The site on this target, a DUF2804 domain-containing protein from Actinomycetes, poses a problem of mixed chemistry. Its strands expose aromatic and aliphatic side chains alongside histidines, glutamines and an arginine. A binder has to cover the greasy parts without stranding polar groups away from water. All structures and binding effects described here are computed, and none has been measured.

Target sequence: MGSAHGGRWPRRVRWNWGAASGRTDGHTVGLQLGGEWTRGTGATENALCVDGRLTKIGRELVWDFAPDDPMAPWTVHDGGAGQVDLRFTPFHVRRVRTDVGLIGNRTDQCFGHYAGTVRGDGGRPVAVDGLLGWAENVRMRW

Starting binder, a minibinder of 84 residues: MTLEEAVDILSKIGKALEEKEGDSIEDILENALGFSYDEVEEAGEEVQKYMLYLEENPDEEDYDEQLDELMQAFMVYIFVLFNR

Modelled complex:
Amino acid sequence: MGSAHGGRWPRRVRWNWGAASGRTDGHTVGLQLGGEWTRGTGATENALCVDGRLTKIGRELVWDFAPDDPMAPWTVHDGGAGQVDLRFTPFHVRRVRTDVGLIGNRTDQCFGHYAGTVRGDGGRPVAVDGLLGWAENVRMRW
Amino acid sequence: MTLEEAVDILSKIGKALEEKEGDSIEDILENALGFSYDEVEEAGEEVQKYMLYLEENPDEEDYDEQLDELMQAFMVYIFVLFNR
């Protein structure tokens, strides 16, 4: 039953992806942030890098954003696990709209700054104060 | 290094990553292109510095085009950082 299996919605998928790198709170910090459903699709695993030390993010990340207003602030967090609690403030958006026959791609890629708190393997929280990066919302249908 | 050199380095890496799917980052950087990780880090820092300048100077000529190009280079840099 195709409509009963429409929950797969193989004709519609969404994902989020964000990343950043720079210096903050006396540390060099890197962020690689995605959603669970992007695992195994070519995206790397979610991770933090603090002063060269890589820590995997073991929990699914939760993204909160306004699809109709991508320039509004976003949040991304790990559901209270204490590794990631960030707000992303856009300053620029690049919008990609592509239609080839029945296939549509709608991507809002925002450039901006992450702020909040991350925690590496050392257990000590690191304040993230305006780390340059991007956050995107991709919607594909076919 | 100059911004032009930084963008050139990161652009070459990005192209090689697309063309040599399956090759390690180390092979692409050292054996195919001749770049060190230190050069990639310097390039990423130079790109980031100018992106921050553009954020504060939105009236800069070709602002959108420059920012889009620099961000693509910066994304390559981030990829190298997390996949070495």

The binder begins with its third and fourth helices against the target. Each variant is built from, and compared with, the best design so far, called the working design.

## Variant 1: positions 51, 67, 75 and 78

The swaps are M to K at position 51, L to I at 67, M to D at 75 and I to M at 78. Together they are predicted to impair binding severely.

The binder shifts to a different pose. Position 51 trades target L132 for a salt bridge with E136, and 67 loses its hold on target H92 and F111. D75 leaves target W17 and W134 to hydrogen-bond with T98 and N105, while M78 moves from A20, S21 and W134 to W15, W37 and M140. The new polar bonds apparently cannot repay the lost packing, and the starting design stays.

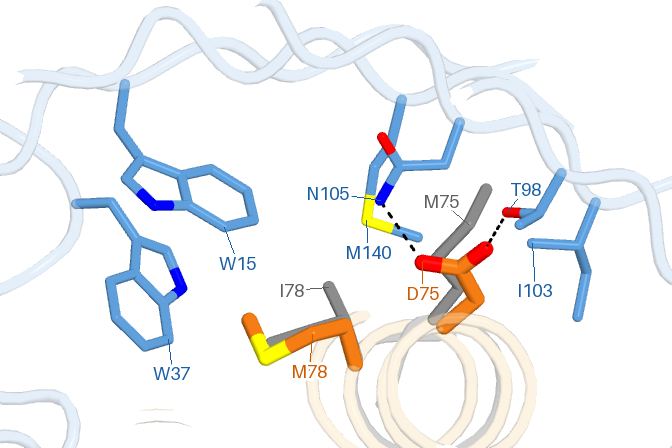
I to M at 78 and M to D at 75 near target W15, W37, T98, N105 and M140, with the old binder laid onto the new pose (old side chains gray, new orange, target blue). Only one of the repeated predictions is pictured each time, with dashes for its possible hydrogen bonds; the text follows the consensus of the predictions, so the two can differ.

## Variant 2: positions 74 and 82

F to Y at position 74 and F to M at 82 are predicted to leave binding essentially unchanged.

Near the end of helix 4, F82 covers a patch formed by target G30, L31, Q32, A47, C49 and L54. Methionine, flexible and nonpolar, keeps much of this but misses A47 and L54. Y74 rests against target F111 and L132, where F74 made only glancing contacts, and binder M71 reaches target Q109. Gains and losses may cancel. Neither swap is kept.

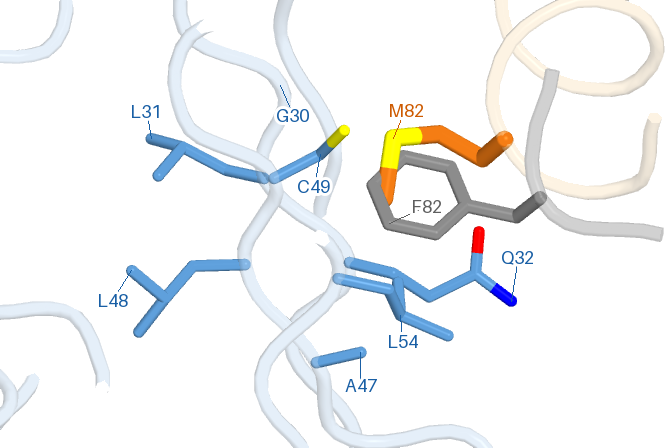
F to M at 82 beside target G30, L31, Q32, A47, C49 and L54.

## Variant 3: positions 55, 68, 74 and 82

This variant combines E to H at position 55, D to E at 68, F to K at 74 and F to L at 82. It is predicted to impair binding greatly.

No reliable pose emerges, so only the old contacts can guide us. E55, in helix 3, lies against target F91 and hydrogen-bonds to H113, while D68 forms a salt bridge with target R94. Disturbing these, shrinking F82 or placing a charge near target L132 could each contribute. The variant is dropped.

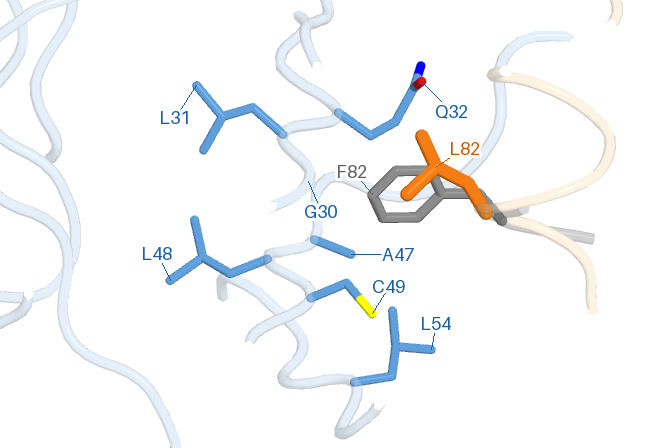
F to L at 82, laid onto the earlier pose near target G30, L31, Q32 and C49.

## Variant 4: positions 68 and 75

With D to V at position 68 and M to Q at 75, the design is predicted to improve in binding.

V68 gives up the salt bridge and instead nestles against target R94 and F111. Exposed salt bridges often earn little because water competes for both charges, so nonpolar contact may be the better bargain here. Q75 keeps methionine's contact with target W134 but loses W17. The credit cannot be divided, and both swaps enter the working design.

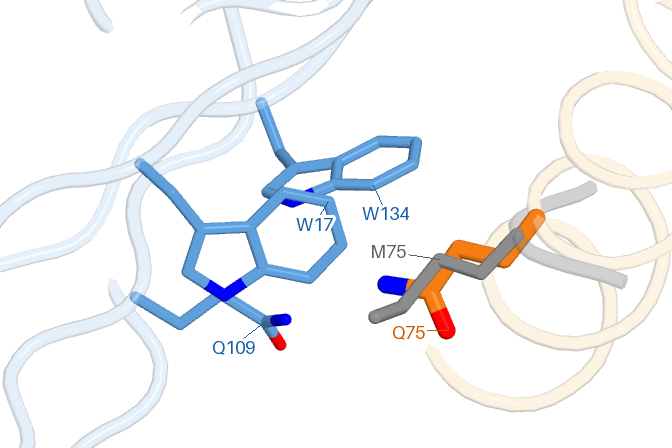
M to Q at 75 with target W17, Q109 and W134.

## Variant 5: positions 48, 55, 74 and 82

Here the swaps are Q to H at position 48, E to Q at 55, F to M at 74 and F to Y at 82. The set is predicted to impair binding sharply.

The binder's placement becomes uncertain. Q48 had hydrogen-bonded to the backbone of target S21, and E55 to target H113. Glutamine removes the charge at 55, and tyrosine adds a hydroxyl that the patch around 82 may have no room for. No single cause can be identified, and nothing is retained.

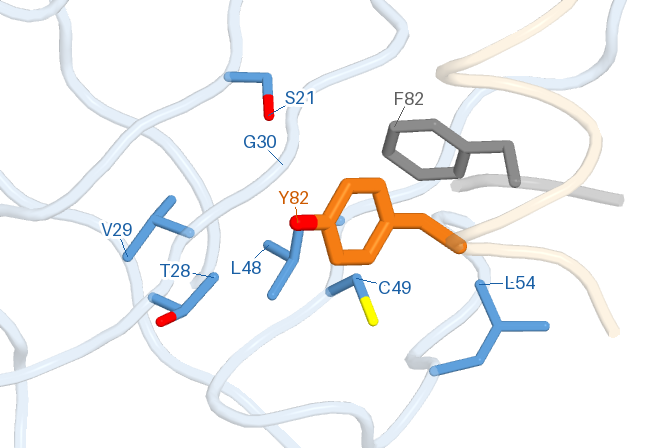
F to Y at 82 near target S21, T28, V29, G30, L48, C49 and L54.

## Variant 6: positions 67, 74, 81 and 82

L to M at position 67, F to Y at 74, L to I at 81 and F to V at 82 are predicted to impair binding heavily.

The model finds no dependable arrangement. In the working design, L67 sits among target F91, H92 and F111, while L81 only grazes target S21, G30 and C49. Valine is probably too short to replace the ring at 82. Y74 was tolerated in variant 2, making it a weaker suspect. All four swaps are discarded.

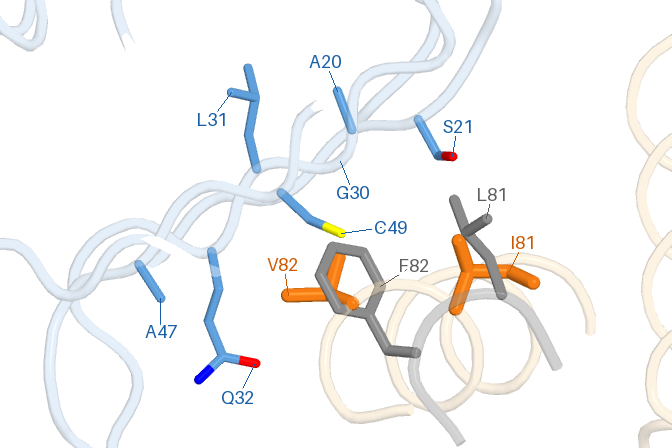
F to V at 82 and L to I at 81 near target S21, G30, L31, Q32 and C49.

## Variant 7: positions 63 and 67

Pairing Y to S at position 63 with L to V at 67 is predicted to impair binding by a wide margin.

Again the pose is unresolved. Y63 only brushes target F91 and H92, but L67, a turn along helix 4, fits against both and F111. Shortening the two side chains plausibly leaves this aromatic cluster uncovered, and valine also suits a helix less well than leucine. The working design stands.

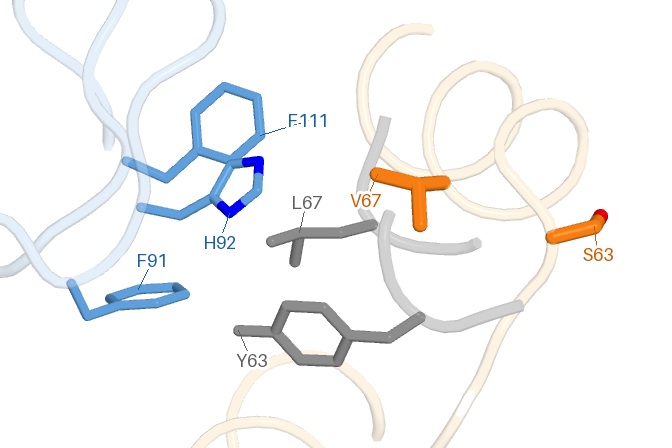
L to V at 67 and Y to S at 63, laid onto the earlier pose beside target F91, H92 and F111.

## Variant 8: positions 48 and 65

The swaps Q to A at position 48 and E to D at 65 are predicted to improve binding.

A48 loses the hydrogen bond to the backbone of target S21 and merely skims L132. Position 65 has no lasting target contact before or after. The contacts do not explain the gain, although alanine's preference for helices might help. That hydrogen bond is evidently dispensable, and both swaps are carried forward.

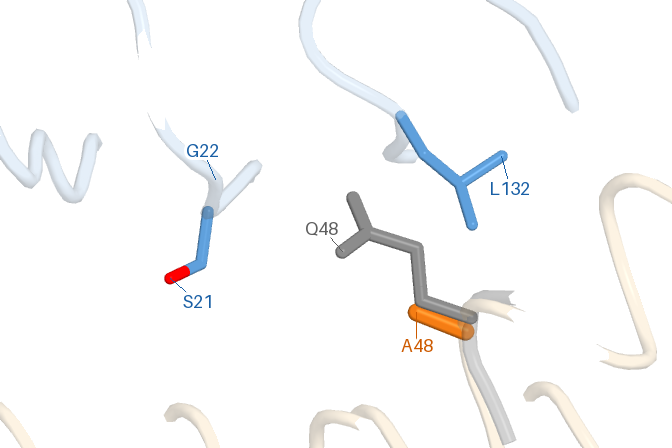
Q to A at 48 near target S21, G22 and L132.

## Variant 9: positions 63 and 82

For Y to L at position 63 with F to L at 82, the prediction is strongly impaired binding.

L82 still meets target G30, Q32, L48 and C49 but no longer reaches L31, A47 or L54. L63 settles against target H92. Elsewhere, binder D64 gains a hydrogen bond to H92 and contact with R94, and Q75 reaches target W17. These additions seem unable to offset thinner coverage at 82, though losing Y63 may also matter. The pair is set aside.

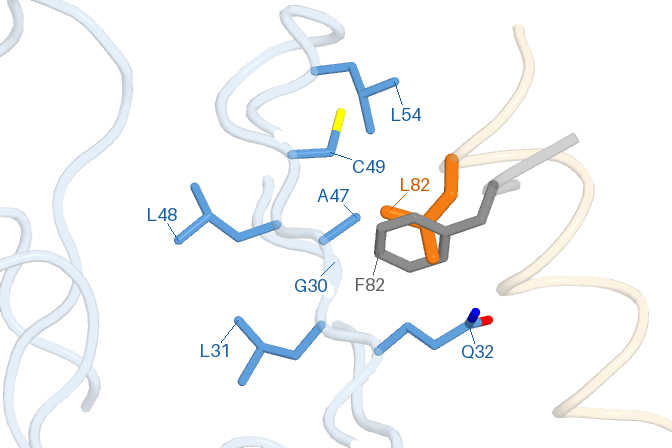
F to L at 82 with target G30, L31, Q32, A47, L48, C49 and L54.

## Variant 10: positions 55 and 75

E to Y at position 55 and Q to F at 75 are predicted to impair binding drastically.

No trustworthy pose is available. Aromatic rings might seem natural partners for target F91 near 55 and W134 near 75, but a ring needs space and the right angle. Crowding is one possible cause, and loss of the E55 hydrogen bond to target H113 is another. Neither swap is adopted.

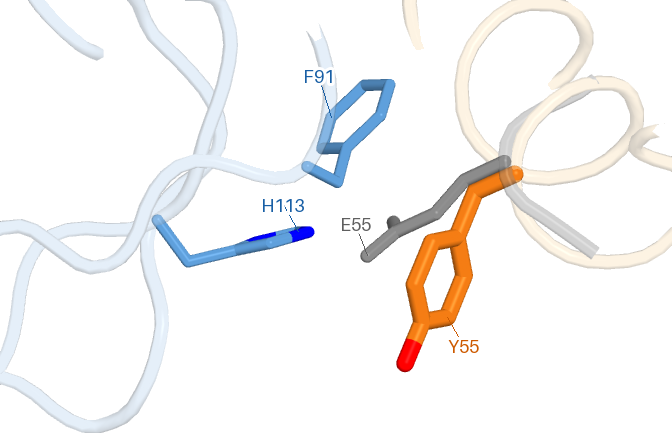
E to Y at 55, laid onto the earlier pose beside target F91 and H113.

## Variant 11: positions 52 and 64

L to V at position 52 and D to E at 64 are predicted to make little difference to binding.

Leucine and valine at 52 both touch target H113 only lightly. The longer E64 makes fuller contact with target H92 than D64 did, with no evident benefit. These peripheral positions seem to accept conservative changes, and the working design is unaltered.

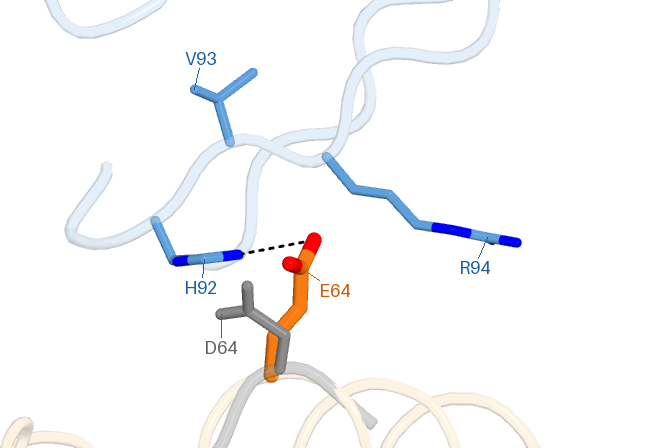
D to E at 64 beside target H92, V93 and R94.

## Variant 12: positions 48 and 78

A to L at position 48 and I to T at 78 are together predicted to impair binding badly.

The complex cannot be placed with confidence. I78 had rested on target A20, S21 and W134. Threonine keeps its branched shape but is smaller and polar, which probably suits that surface poorly. Leucine may also be too bulky where A48 skims target L132. Both swaps are left behind.

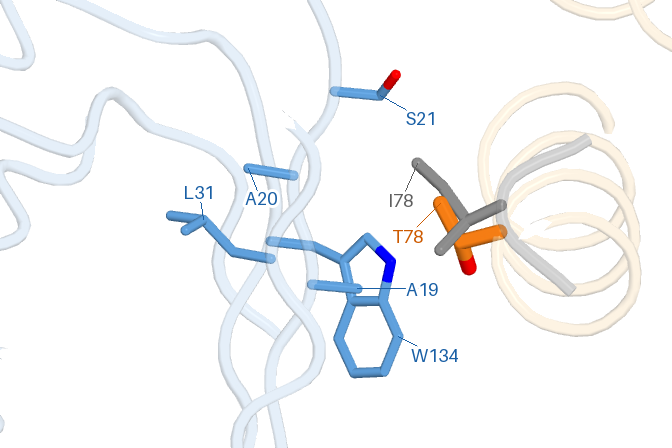
I to T at 78 near target A19, A20, S21, L31 and W134.

## Variant 13: positions 63 and 82

The combination of Y to N at position 63 and F to D at 82 is predicted to impair binding profoundly.

There is no credible pose to inspect. Aspartate would bring a charge, costly to remove from water, onto the largely nonpolar patch that F82 covers. N63 also removes the ring beside target F91 and H92. The working design keeps both aromatics.

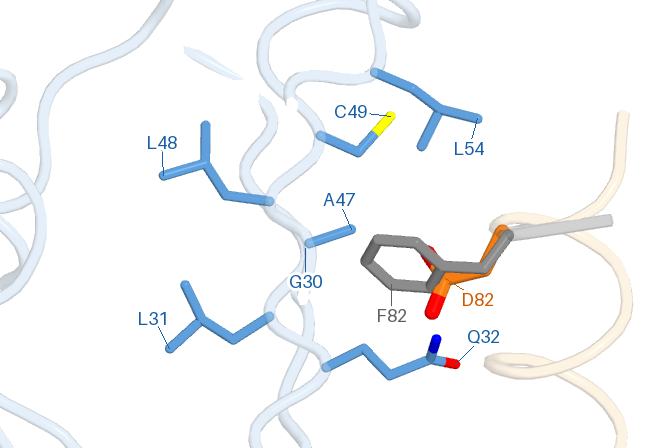
F to D at 82, laid onto the earlier pose near target L31, A47, L48, C49 and L54.

## Variant 14: positions 44 and 64

G to S at position 44, together with D to G at 64, is predicted to improve binding.

Position 44, in helix 3, stays clear of the target, and G64 grazes target H92 much as D64 did. Binder V68 and M71 gain contact with target F111 and G133, respectively, while F74 loses target L132. A small repositioning may be responsible, but the contacts offer no clear explanation. Both swaps join the working design.

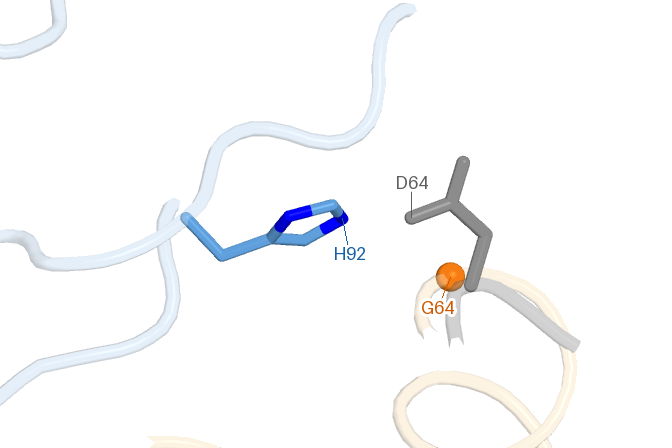
D to G at 64 beside target H92.

## Variant 15: positions 23, 64, 70 and 74

The swaps are D to E at position 23, G to D at 64, L to A at 70 and F to Q at 74. They are predicted to improve binding.

The restored D64 now hydrogen-bonds to target H92 and lies against R94. Position 74 moves from target S21 to W134, where a flat amide can rest against the ring. Position 23, in a loop, and position 70 make no persistent target contact. Binder M71 exchanges target G133 for Q109, V68 loses target F111, and L81 loses target C49.

Since removing and restoring D64 both accompany gains, its value may depend on its surroundings, or the other swaps may be responsible. All four are kept.

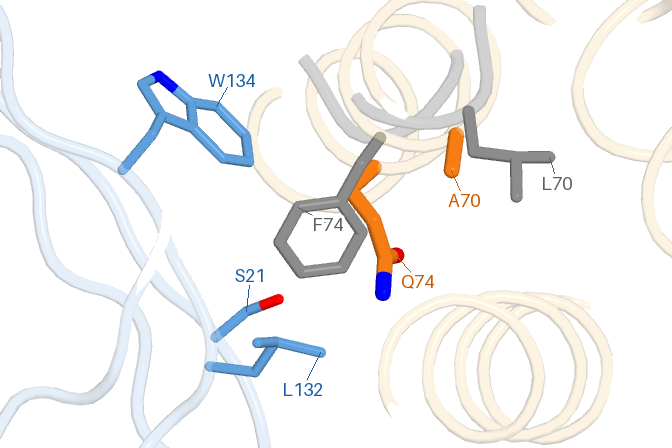
F to Q at 74 and L to A at 70 near target S21, L132 and W134.

## Variant 16: positions 67 and 82

L to F at position 67 with F to E at 82 is predicted to impair binding severely.

The binder has no well-defined placement. Glutamate is longer than aspartate but brings the same charge to the patch around target L31, A47 and L54. F67 may also crowd target F91, H92 and F111, where leucine fitted. The variant is not taken up.

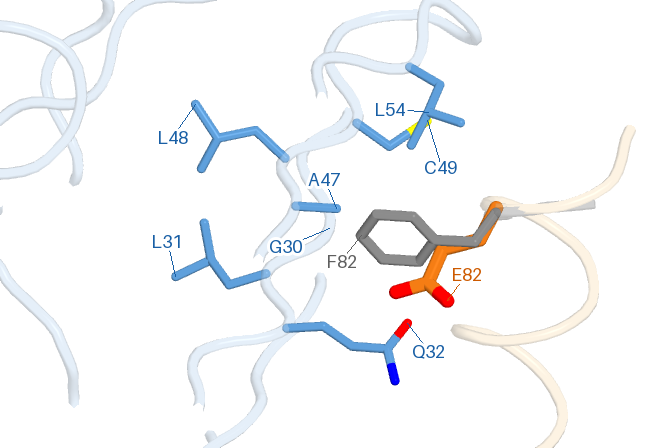
F to E at 82, laid onto the earlier pose near target L31, A47, L48, C49 and L54.

## What this target asks of a binder

The best design overall is variant 15, which builds on variants 4, 8 and 14. It is predicted to bind far better than the start, with a confidently modelled interface.

Final sequence: MTLEEAVDILSKIGKALEEKEGESIEDILENALGFSYDEVEEASEEVAKYMLYLEENPDEEDYDDQLVEAMQAQQVYIFVLFNR

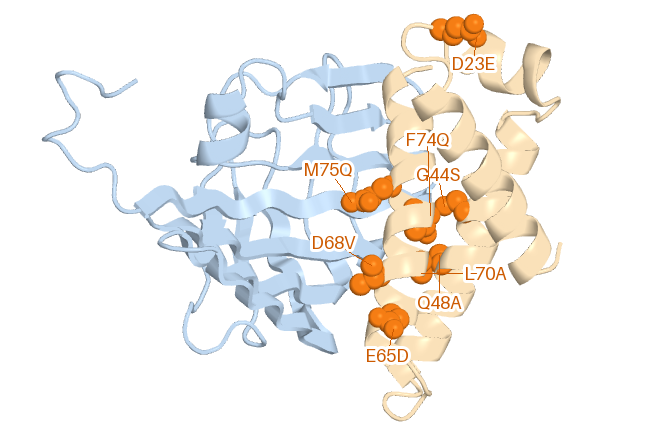
The whole final complex, with the target pale blue, the binder pale orange and side chains that differ from the start as orange spheres.

The predictions favor a nonpolar stripe along binder helix 4. F82 covers the patch around target G30, L31, A47, C49 and L54, and only methionine replaced it without a predicted loss, in one pairing. I78 lies over target A19, A20, S21 and W134, M71 meets Q109, F111 and W134, and L67 fits among F91, H92 and F111. From helix 3, M51 and L52 cover target L132, while E55 supplies a hydrogen bond to H113.

Beside this stripe, the favored design has a small residue at 48, tyrosine at 63, valine at 68 and glutamines at 74 and 75. Position 64 accepts aspartate, glutamate or glycine. Neither the original salt bridge to target R94 nor the hydrogen bond to the S21 backbone appears necessary.

The predictions argue against charged or short side chains at 82, and against replacing E55, Y63, L67 or I78. Because every variant carries several swaps, these warnings reflect recurring patterns rather than isolated effects.